# Shaping a nanobody against the helical face of Doc toxin

The nanobody in this tutorial covers a helical surface of the bacterial Death on curing protein, or Doc toxin. Leucine and isoleucine side chains lie there among charged ones, most of them acidic. Every structure and binding outcome below is a computed prediction, with no laboratory measurement behind it.

Target sequence: MKVIYTEQSLDSLEESLHFLIEEQELPLEKVLAIKTQLLDRADSLVTYSKTGQIEEYLEHLDKEHRRLIEGYFKIIYRIEGELIYITDFFDTRQNPEKMKG

Starting nanobody: EVQLVESGGGLVQPGRSLTLSCAASGFTASTYLTGWYRQAPGKQRELVAAIYRDKIAYADSVKGRFTISRDNAKNSIYLQMNSLRPEDTALYYCARSPLADRFEYGGVWGQGTQVTVSS

Folding the sequences together gives this model.
Amino acid sequence: MKVIYTEQSLDSLEESLHFLIEEQELPLEKVLAIKTQLLDRADSLVTYSKTGQIEEYLEHLDKEHRRLIEGYFKIIYRIEGELIYITDFFDTRQNPEKMKG
Amino acid sequence: EVQLVESGGGLVQPGRSLTLSCAASGFTASTYLTGWYRQAPGKQRELVAAIYRDKIAYADSVKGRFTISRDNAKNSIYLQMNSLRPEDTALYYCARSPLADRFEYGGVWGQGTQVTVSS
Repeated sequence: MKVIYTEQSLDSLEESLHFLIEEQELPLEKVLAIKTQLLDRADSLVTYSKTGQIEEYLEHLDKEHRRLIEGYFKIIYRIEGELIYITDFFDTRQNPEKMKG
Repeated sequence: EVQLVESGGGLVQPGRSLTLSCAASGFTASTYLTGWYRQAPGKQRELVAAIYRDKIAYADSVKGRFTISRDNAKNSIYLQMNSLRPEDTALYYCARSPLADRFEYGGVWGQGTQVTVSS
């Protein structure tokens, strides 16, 4: 199994980190630690790919998107053969319609 | 076109100092998280220091020795490296992304600037 980070997921992650700095006013070291925690959690999927529950909000995409919960974030992914695509790092404080698959 | 151009590397003896420069163009450096990263042979790239507005972070291995700064008039970011050690030997990159330790992101994969600390 191999984890692949989509460009969409990395864009979302970077936007969320800026939100944490600007709106939540977190120290930069804390924000960077949160980034590391999210990436480490997503990397663990190489070993435990089916750990995440089906993400019901994305069922209309019909690709069996799954989620992991880490703090306020959902890590959205789908499994395709031996590949695990990370499609979003979704801050659950946003409107769920912004979630990407 | 967004560009970040690194300069100021060189060969120095342990205990000496060196200043790296990163000239930004195509964007305003003060409005983005910008940082210095380094990669030693056979190792993964690691964050050295980051700056965003008035907030600064350093890797533990460089705290108290390195200082990141920004000159808004020159749209440039600097890394003052004091008390250099052989383990600071690496290719140093400037990047406009908190993700640049893991990913090719923000377009600053040029050559970087080499710092070699050796007797």

Residues are numbered sequentially along each chain, not by an antibody scheme. At the outset, the binder's CDR1 and CDR2 loops meet the target between H18 and E29, while CDR3 spans target L10, E14, K35, L39 and D43. Each round makes one or more replacements in the template, the best design so far.

## CDR3 and its neighbors

Round 1 tries D101L, removing a binder aspartate that forms a salt bridge with target K35. Following this replacement, the complex shows improved predicted binding, and the variant becomes the template. L101 rests against target L10 and holds K35 through a backbone hydrogen bond. The pose shifts: binder L33 reaches target L32, Y52 trades target E22 for L28 and a hydrogen bond to H18, and R53 loses its salt bridge to E22. The added nonpolar contact probably outweighs the lost charge pairs.

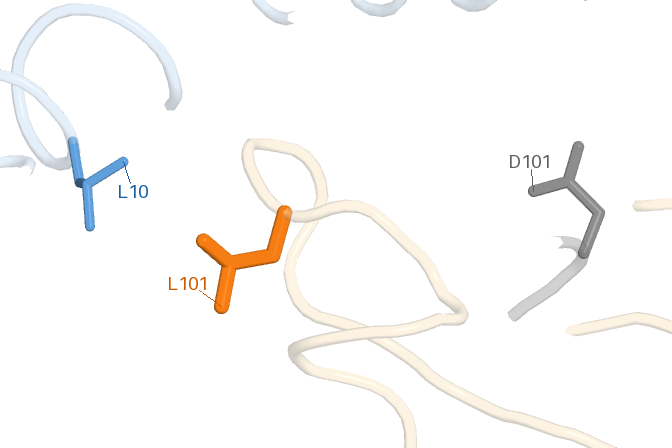
D101L beside target L10, with the old binder laid onto the new pose, the old side chain gray, the new one orange and the target blue. The close-ups each come from a single predicted structure, whose polar contacts are dashed; the text counts only contacts that most of the models share.

Round 2 tries A100D. This binder alanine sits against target L13 and E14, with a backbone hydrogen bond to E14. The binder bearing A100D is predicted to stick far less well than the template. The aspartate only grazes target L10 and K35, and the contact changes around binder L33, Y52 and R53 revert. A larger, negative side chain likely fits poorly beside a leucine and a glutamate.

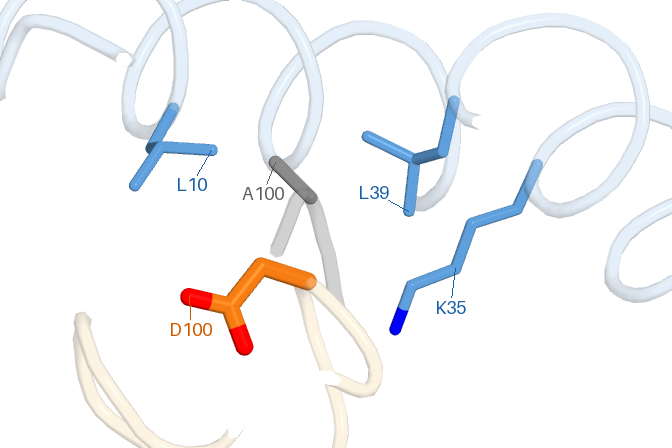
A100D with target L10, K35 and L39, the old binder laid onto the new pose.

Round 3 tries T31R/P98G. Binder T31, in CDR1, has no stable partner, and P98 brushes target E14. The computed effect on binding is unfavorable, so the template stays. R31 finds no partner either, and G98 still brushes E14, but packing is lost at target L10, H18 and E22. Glycine may loosen CDR3, though the two effects cannot be separated.

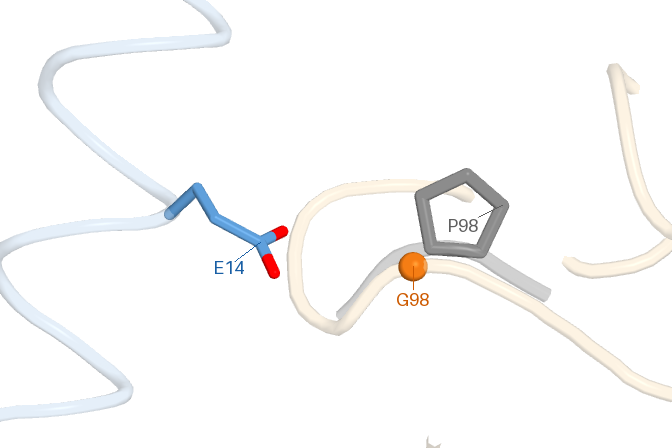
P98G beside target E14.

Round 4 tries R102S. The binder's arginine lies along target L39, hydrogen-bonds to its backbone, and forms salt bridges with D40 and D43. The replacement sharply reduces predicted affinity and is dropped. S102 makes no lasting contact, presumably because serine has neither the reach nor the charge to engage this acidic patch.

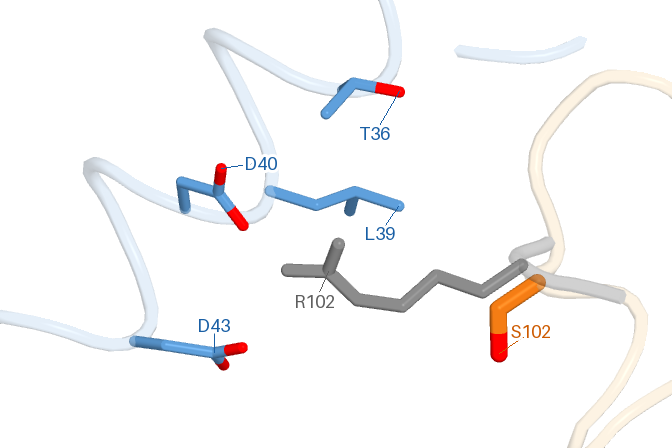
R102S with target T36, L39, D40 and D43.

Round 5 tries I56T/P98T. Binder I56, in CDR2, lightly touches target L28, as P98 does target E14. The pair boosts modelled affinity, and both replacements enter the template. T56 keeps its light touch, while T98 skims target E14 and K35. Such small contact changes do not explain the gain.

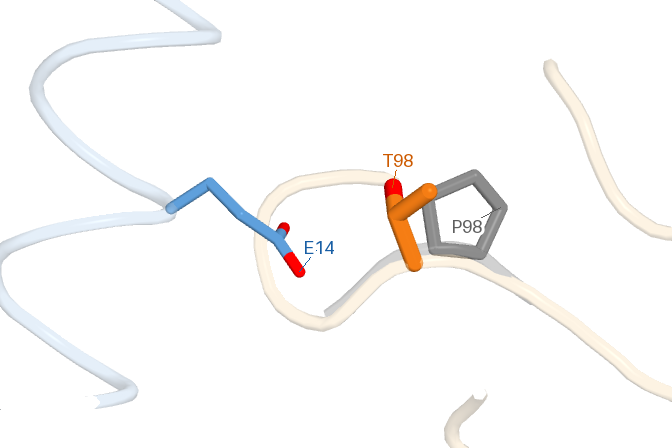
P98T beside target E14.

Round 6 tries T98P/L101T. Binder T98 skims target E14 and K35, and L101 has its packing against target L10 and its backbone bond to K35. With these replacements, the complex shows impaired predicted binding, and neither is kept. T101 retains the bond but leaves L10, and P98 grazes only E14. The two losses may add up, but neither is tested alone.

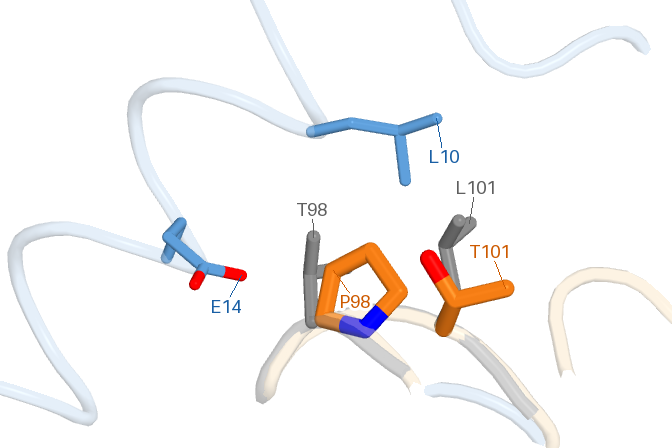
T98P/L101T with target L10 and E14.

## CDR2 and CDR3 across the helices

Round 7 tries Y52M/Y58R/R102S. Binder Y52 hydrogen-bonds to target H18 and lies against H18, I21 and L28. Binder Y58 has a backbone bond to target E29, and R102 engages target L39, D40 and D43. This variant is expected to hold the target far more weakly than the template does.

M52 keeps the packing without the hydrogen bond, R58 hardly reaches E29, and S102 bonds to target K35. Binder L99 and L101 lose their backbone bonds to K35, although a few contacts appear elsewhere, including a salt bridge from binder R53 to target E22. Given round 4, R102S could account for the drop by itself.

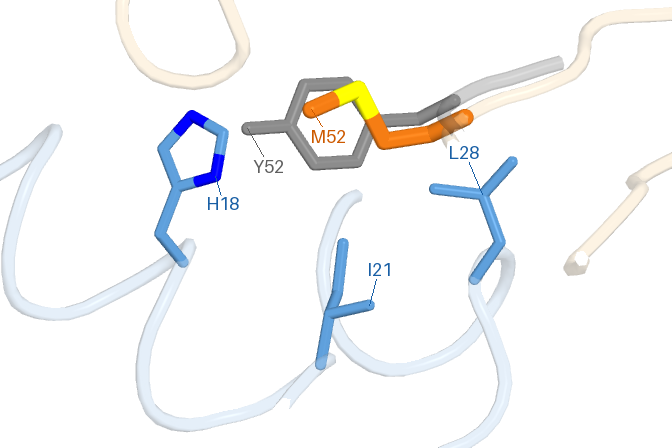
Y52M with target H18, I21 and L28.

Round 8 tries A50F/A100M/R102Y. Binder A50 just reaches target L28 and L32, A100 sits against target L13 and E14, and R102 pairs with target D40 and D43. The predicted effect on binding is strongly unfavorable, leaving the template as it is. No reliable pose emerges, so the new contacts are unknown. Crowding where the alanines were and loss of the arginine's charge are both plausible causes.

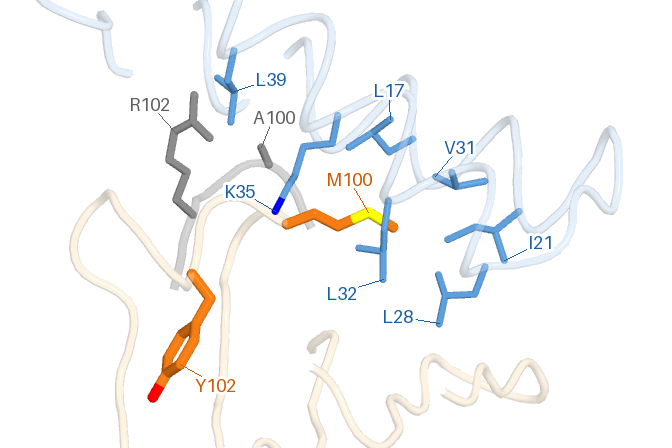
A100M and R102Y, with target residues including L17, L28, K35 and L39.

Round 9 tries K55V/L101E. Binder K55 lies across target I21 and L28, while L101 contacts target L10 and K35. The pair is about neutral for computed affinity and is not adopted. V55 keeps only L28, and E101 keeps only the backbone bond to K35. Packing from position 101 onto L10 thus seems dispensable in some settings. A glutamate near K35 might compensate electrostatically, though no salt bridge appears.

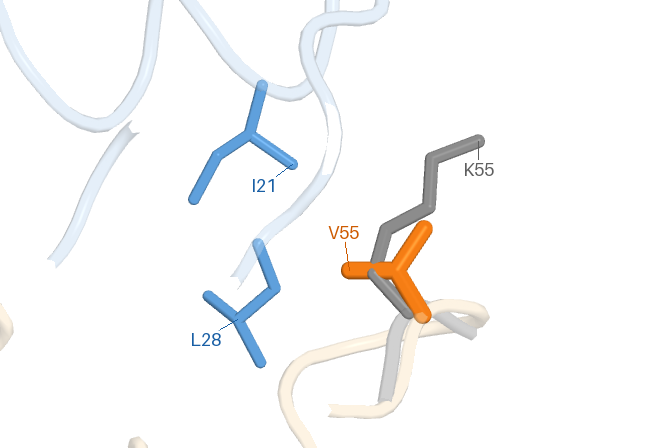
K55V with target I21 and L28.

Round 10 tries Y52L/R53H. Binder Y52 contacts target H18, I21 and L28, and R53 leans on target E22. These replacements severely compromise predicted affinity and are discarded. L52 loses I21 and the hydrogen bond to H18, while H53 gains a hydrogen bond to E22. CDR3 packing also changes, with binder L101 leaving target L10. Tyrosine may suit this mixed patch because it offers both a broad ring and a polar tip, but R53H could share the blame.

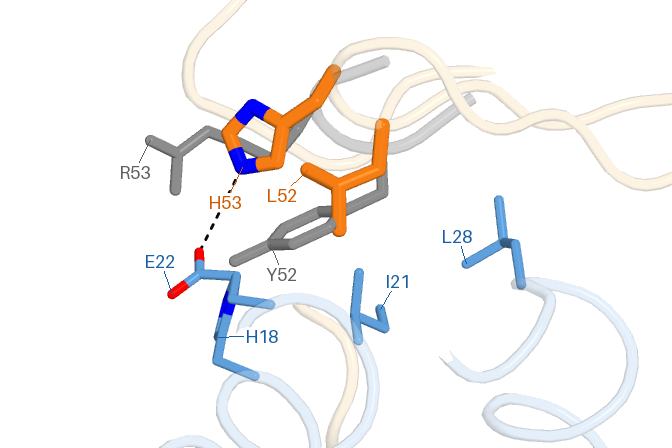
Y52L/R53H with target H18, I21, E22 and L28.

## The rim and the surface around target E14

Round 11 tries T34A, at a CDR1 position with no steady hold on the target. Following T34A, predicted binding is essentially unchanged, and the template keeps its threonine. Alanine makes no contact either, which probably explains the indifference.

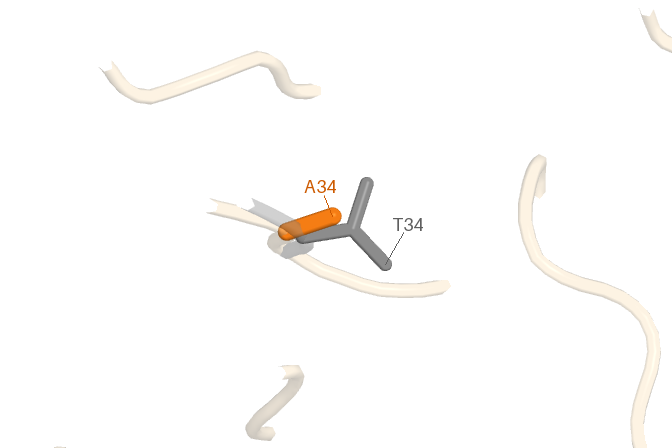
T34A, with no target residue close enough to be drawn.

Round 12 tries T34A/D54T/T98P. Binder T34 and D54 have no regular partners, and T98 skims target E14 and K35. The variant is predicted to stick about as well as the template, which stays in place. A34 and T54 remain unengaged, and P98 grazes E14. Binder K55 gains a hydrogen bond to the backbone of target I21 while binder L99 loses its packing against E14, changes that may cancel.

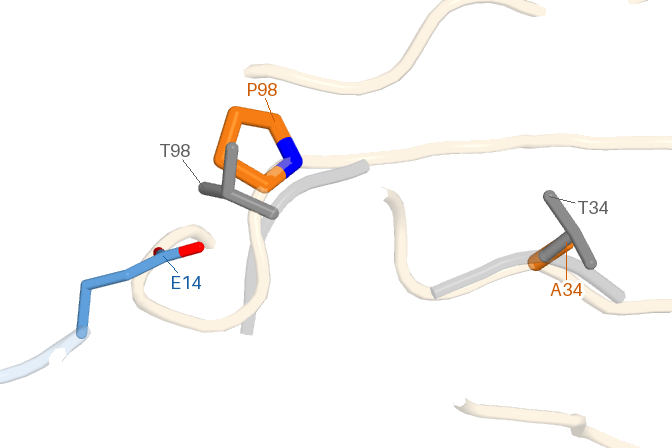
T98P and T34A, with target E14.

Round 13 tries A57K/A100M/Y105F. Binder A57 rests on target L28 and E29, A100 rests on target L13 and E14, and Y105 has no persistent contact in this template. The modelled effect on binding is heavily unfavorable, and the variant is set aside. It cannot be placed on the target with confidence. Both alanines lie directly against the helices, so longer side chains may push the partners apart.

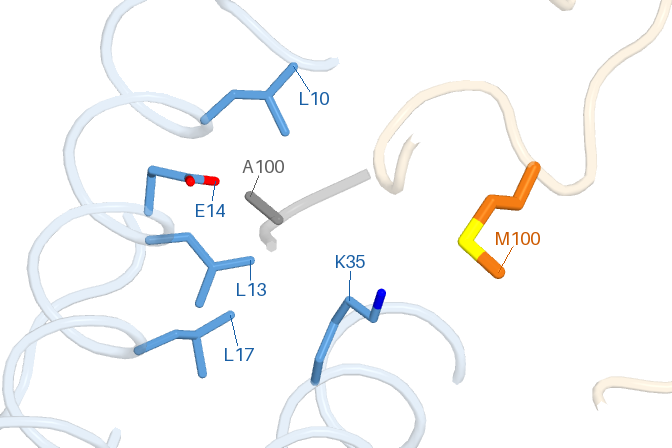
A100M with target L10, L13, E14, L17 and K35, the variant laid onto the earlier design's pose.

Round 14 tries T34A/T98K/Y105T. Of these binder residues only T98 meets the target, lightly, at E14 and K35. The combination enhances predicted affinity, and all three replacements join the template. K98 now packs against E14, while A34 and T105 have no steady partners. Lysine's length and positive charge plausibly suit that glutamate, although no salt bridge is seen. T34A alone is neutral in round 11, but Y105T may contribute.

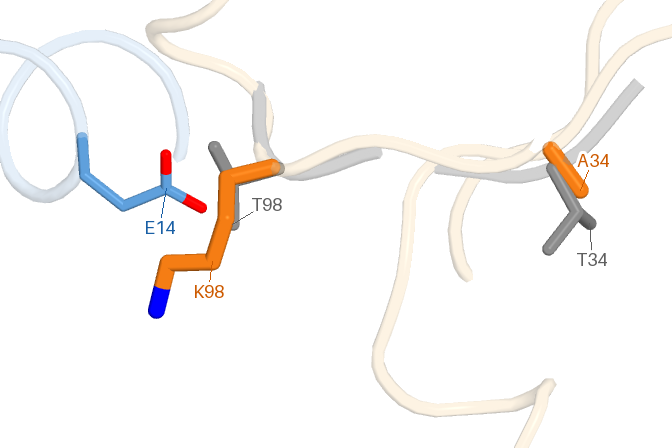
T98K and T34A, with target E14.

Round 15 tries A34T/K98P/L101S. Binder A34 is unengaged, K98 lies against target E14, and L101 contacts target L10 and K35. These replacements compromise computed affinity and are not kept. T34 touches nothing steadily, P98 only brushes E14, and S101 retains just the backbone bond to K35. Binder positions 100 and 101 both lose target L10. As in round 6, thinning the contacts at 98 and 101 together seems costly.

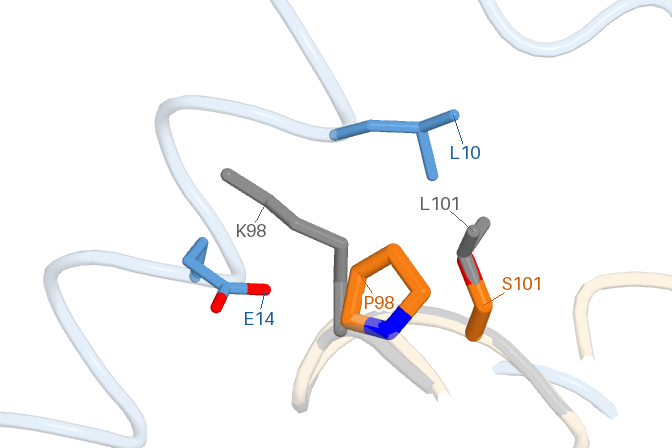
L101S and K98P, with target L10 and E14.

## Around target E22 and D43

Round 16 tries D54T. In the current template, binder D54 sits near target E22, which is also negative. After the replacement, the complex shows about the same predicted binding, so D54 stays. T54 has no stable contact. The repulsion it removes is probably weak, as is common between charges exposed to water.

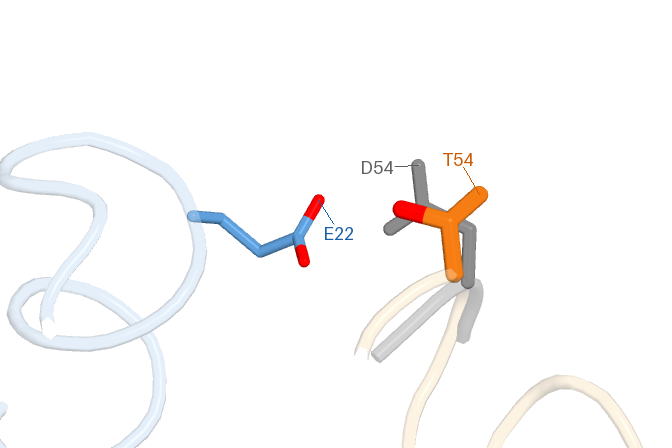
D54T beside target E22.

Round 17 tries D54N/T56I, changing that same aspartate and the binder threonine that grazes target L28. The variant is expected to bind about as well as the template and does not replace it. N54 lightly touches target E22, and I56 does the same at L28. Restoring isoleucine at no evident cost hints that the gain in round 5 owes more to position 98, though D54N clouds the comparison.

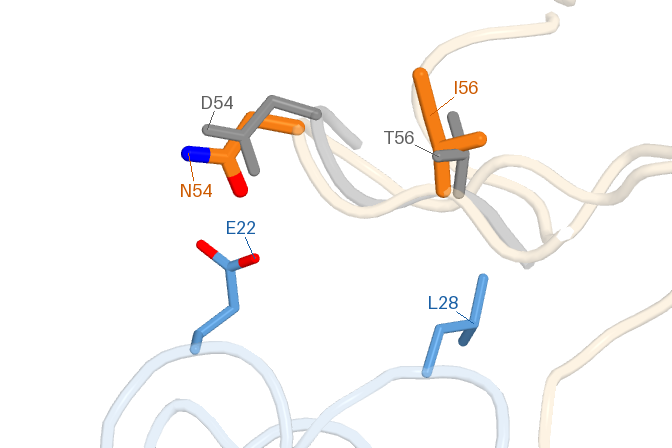
D54N/T56I with target E22 and L28.

Round 18 tries L33T/Y52G/K98R. Binder L33 lies against target L28 and L32, Y52 against target H18, I21 and L28, and K98 against target E14. The combination greatly reduces modelled affinity and is dropped. There is no trustworthy pose to inspect. Shrinking L33 and Y52 likely strips much of the cover from the hydrophobic patch around target L28, while the effect of K98R remains unknown.

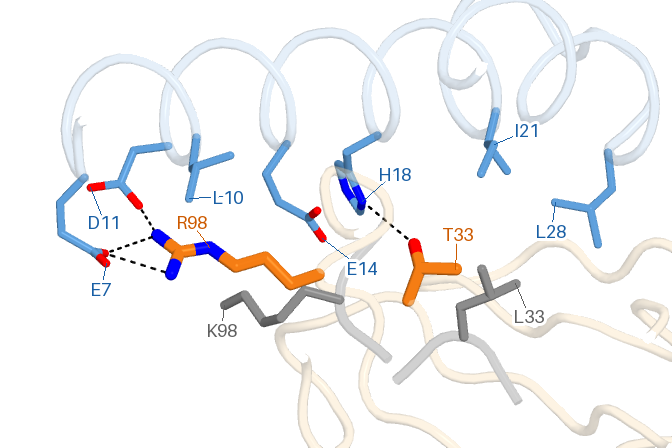
K98R and L33T, with target residues including E14, H18, I21 and L28.

Round 19 tries R102I, replacing the binder arginine that engages target L39, D40 and D43. The replacement severely compromises predicted affinity, and the template stands. I102 merely brushes target K35, and binder A100 loses target L10. A hydrophobic side chain fails here as serine does, suggesting that the site calls for arginine's long reach and charged, hydrogen-bonding tip.

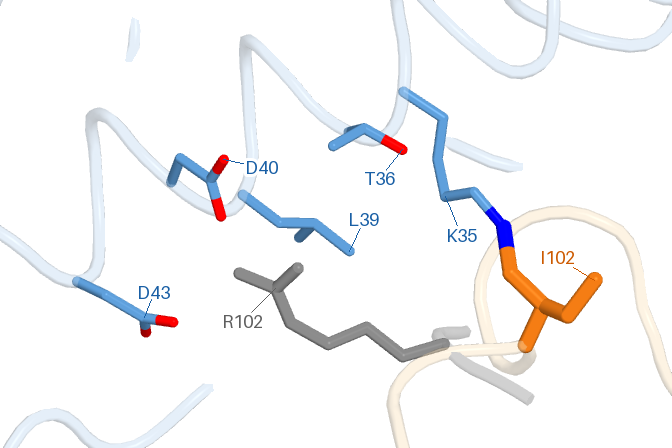
R102I with target K35, T36, L39, D40 and D43.

## The whole interface

The best design is the template from round 14, which carries T34A/I56T/P98K/D101L/Y105T relative to the start. It is predicted to bind far better than the starting nanobody, and its interface is modelled with confidence.

Final nanobody: EVQLVESGGGLVQPGRSLTLSCAASGFTASTYLAGWYRQAPGKQRELVAAIYRDKTAYADSVKGRFTISRDNAKNSIYLQMNSLRPEDTALYYCARSKLALRFETGGVWGQGTQVTVSS

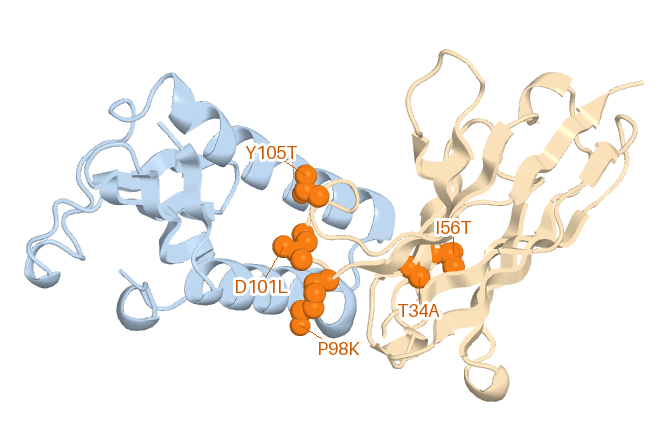
The final complex, with the target pale blue, the binder pale orange and the side chains that differ from the start as orange spheres.

The predictions favor a CDR3 that fits closely against the helices. The clearest preferences are for arginine at binder position 102, facing target D40 and D43, and a small alanine at 100, against target L10, L13 and E14. Leucine at 101 does better than the original aspartate, though glutamate is tolerated alongside K55V. Binder L99, never varied, covers target E14, L17, H18 and I21 and makes backbone bonds to E14 and K35. Lysine at binder position 98 appears useful, but is only tested with other replacements.

Around target I21, L28 and L32, the predictions favor keeping the binder's hydrophobic L33, aromatic Y52 and small A57, again on evidence from combined replacements. Binder R53 rests on target E22, and framework K63 pairs with target E29, while binder positions 34 and 54 tolerate the changes tried. The changes to avoid are removing the arginine at 102, putting negative charge or probably bulk at 100, and trimming the side chains that cover the target's hydrophobic patch.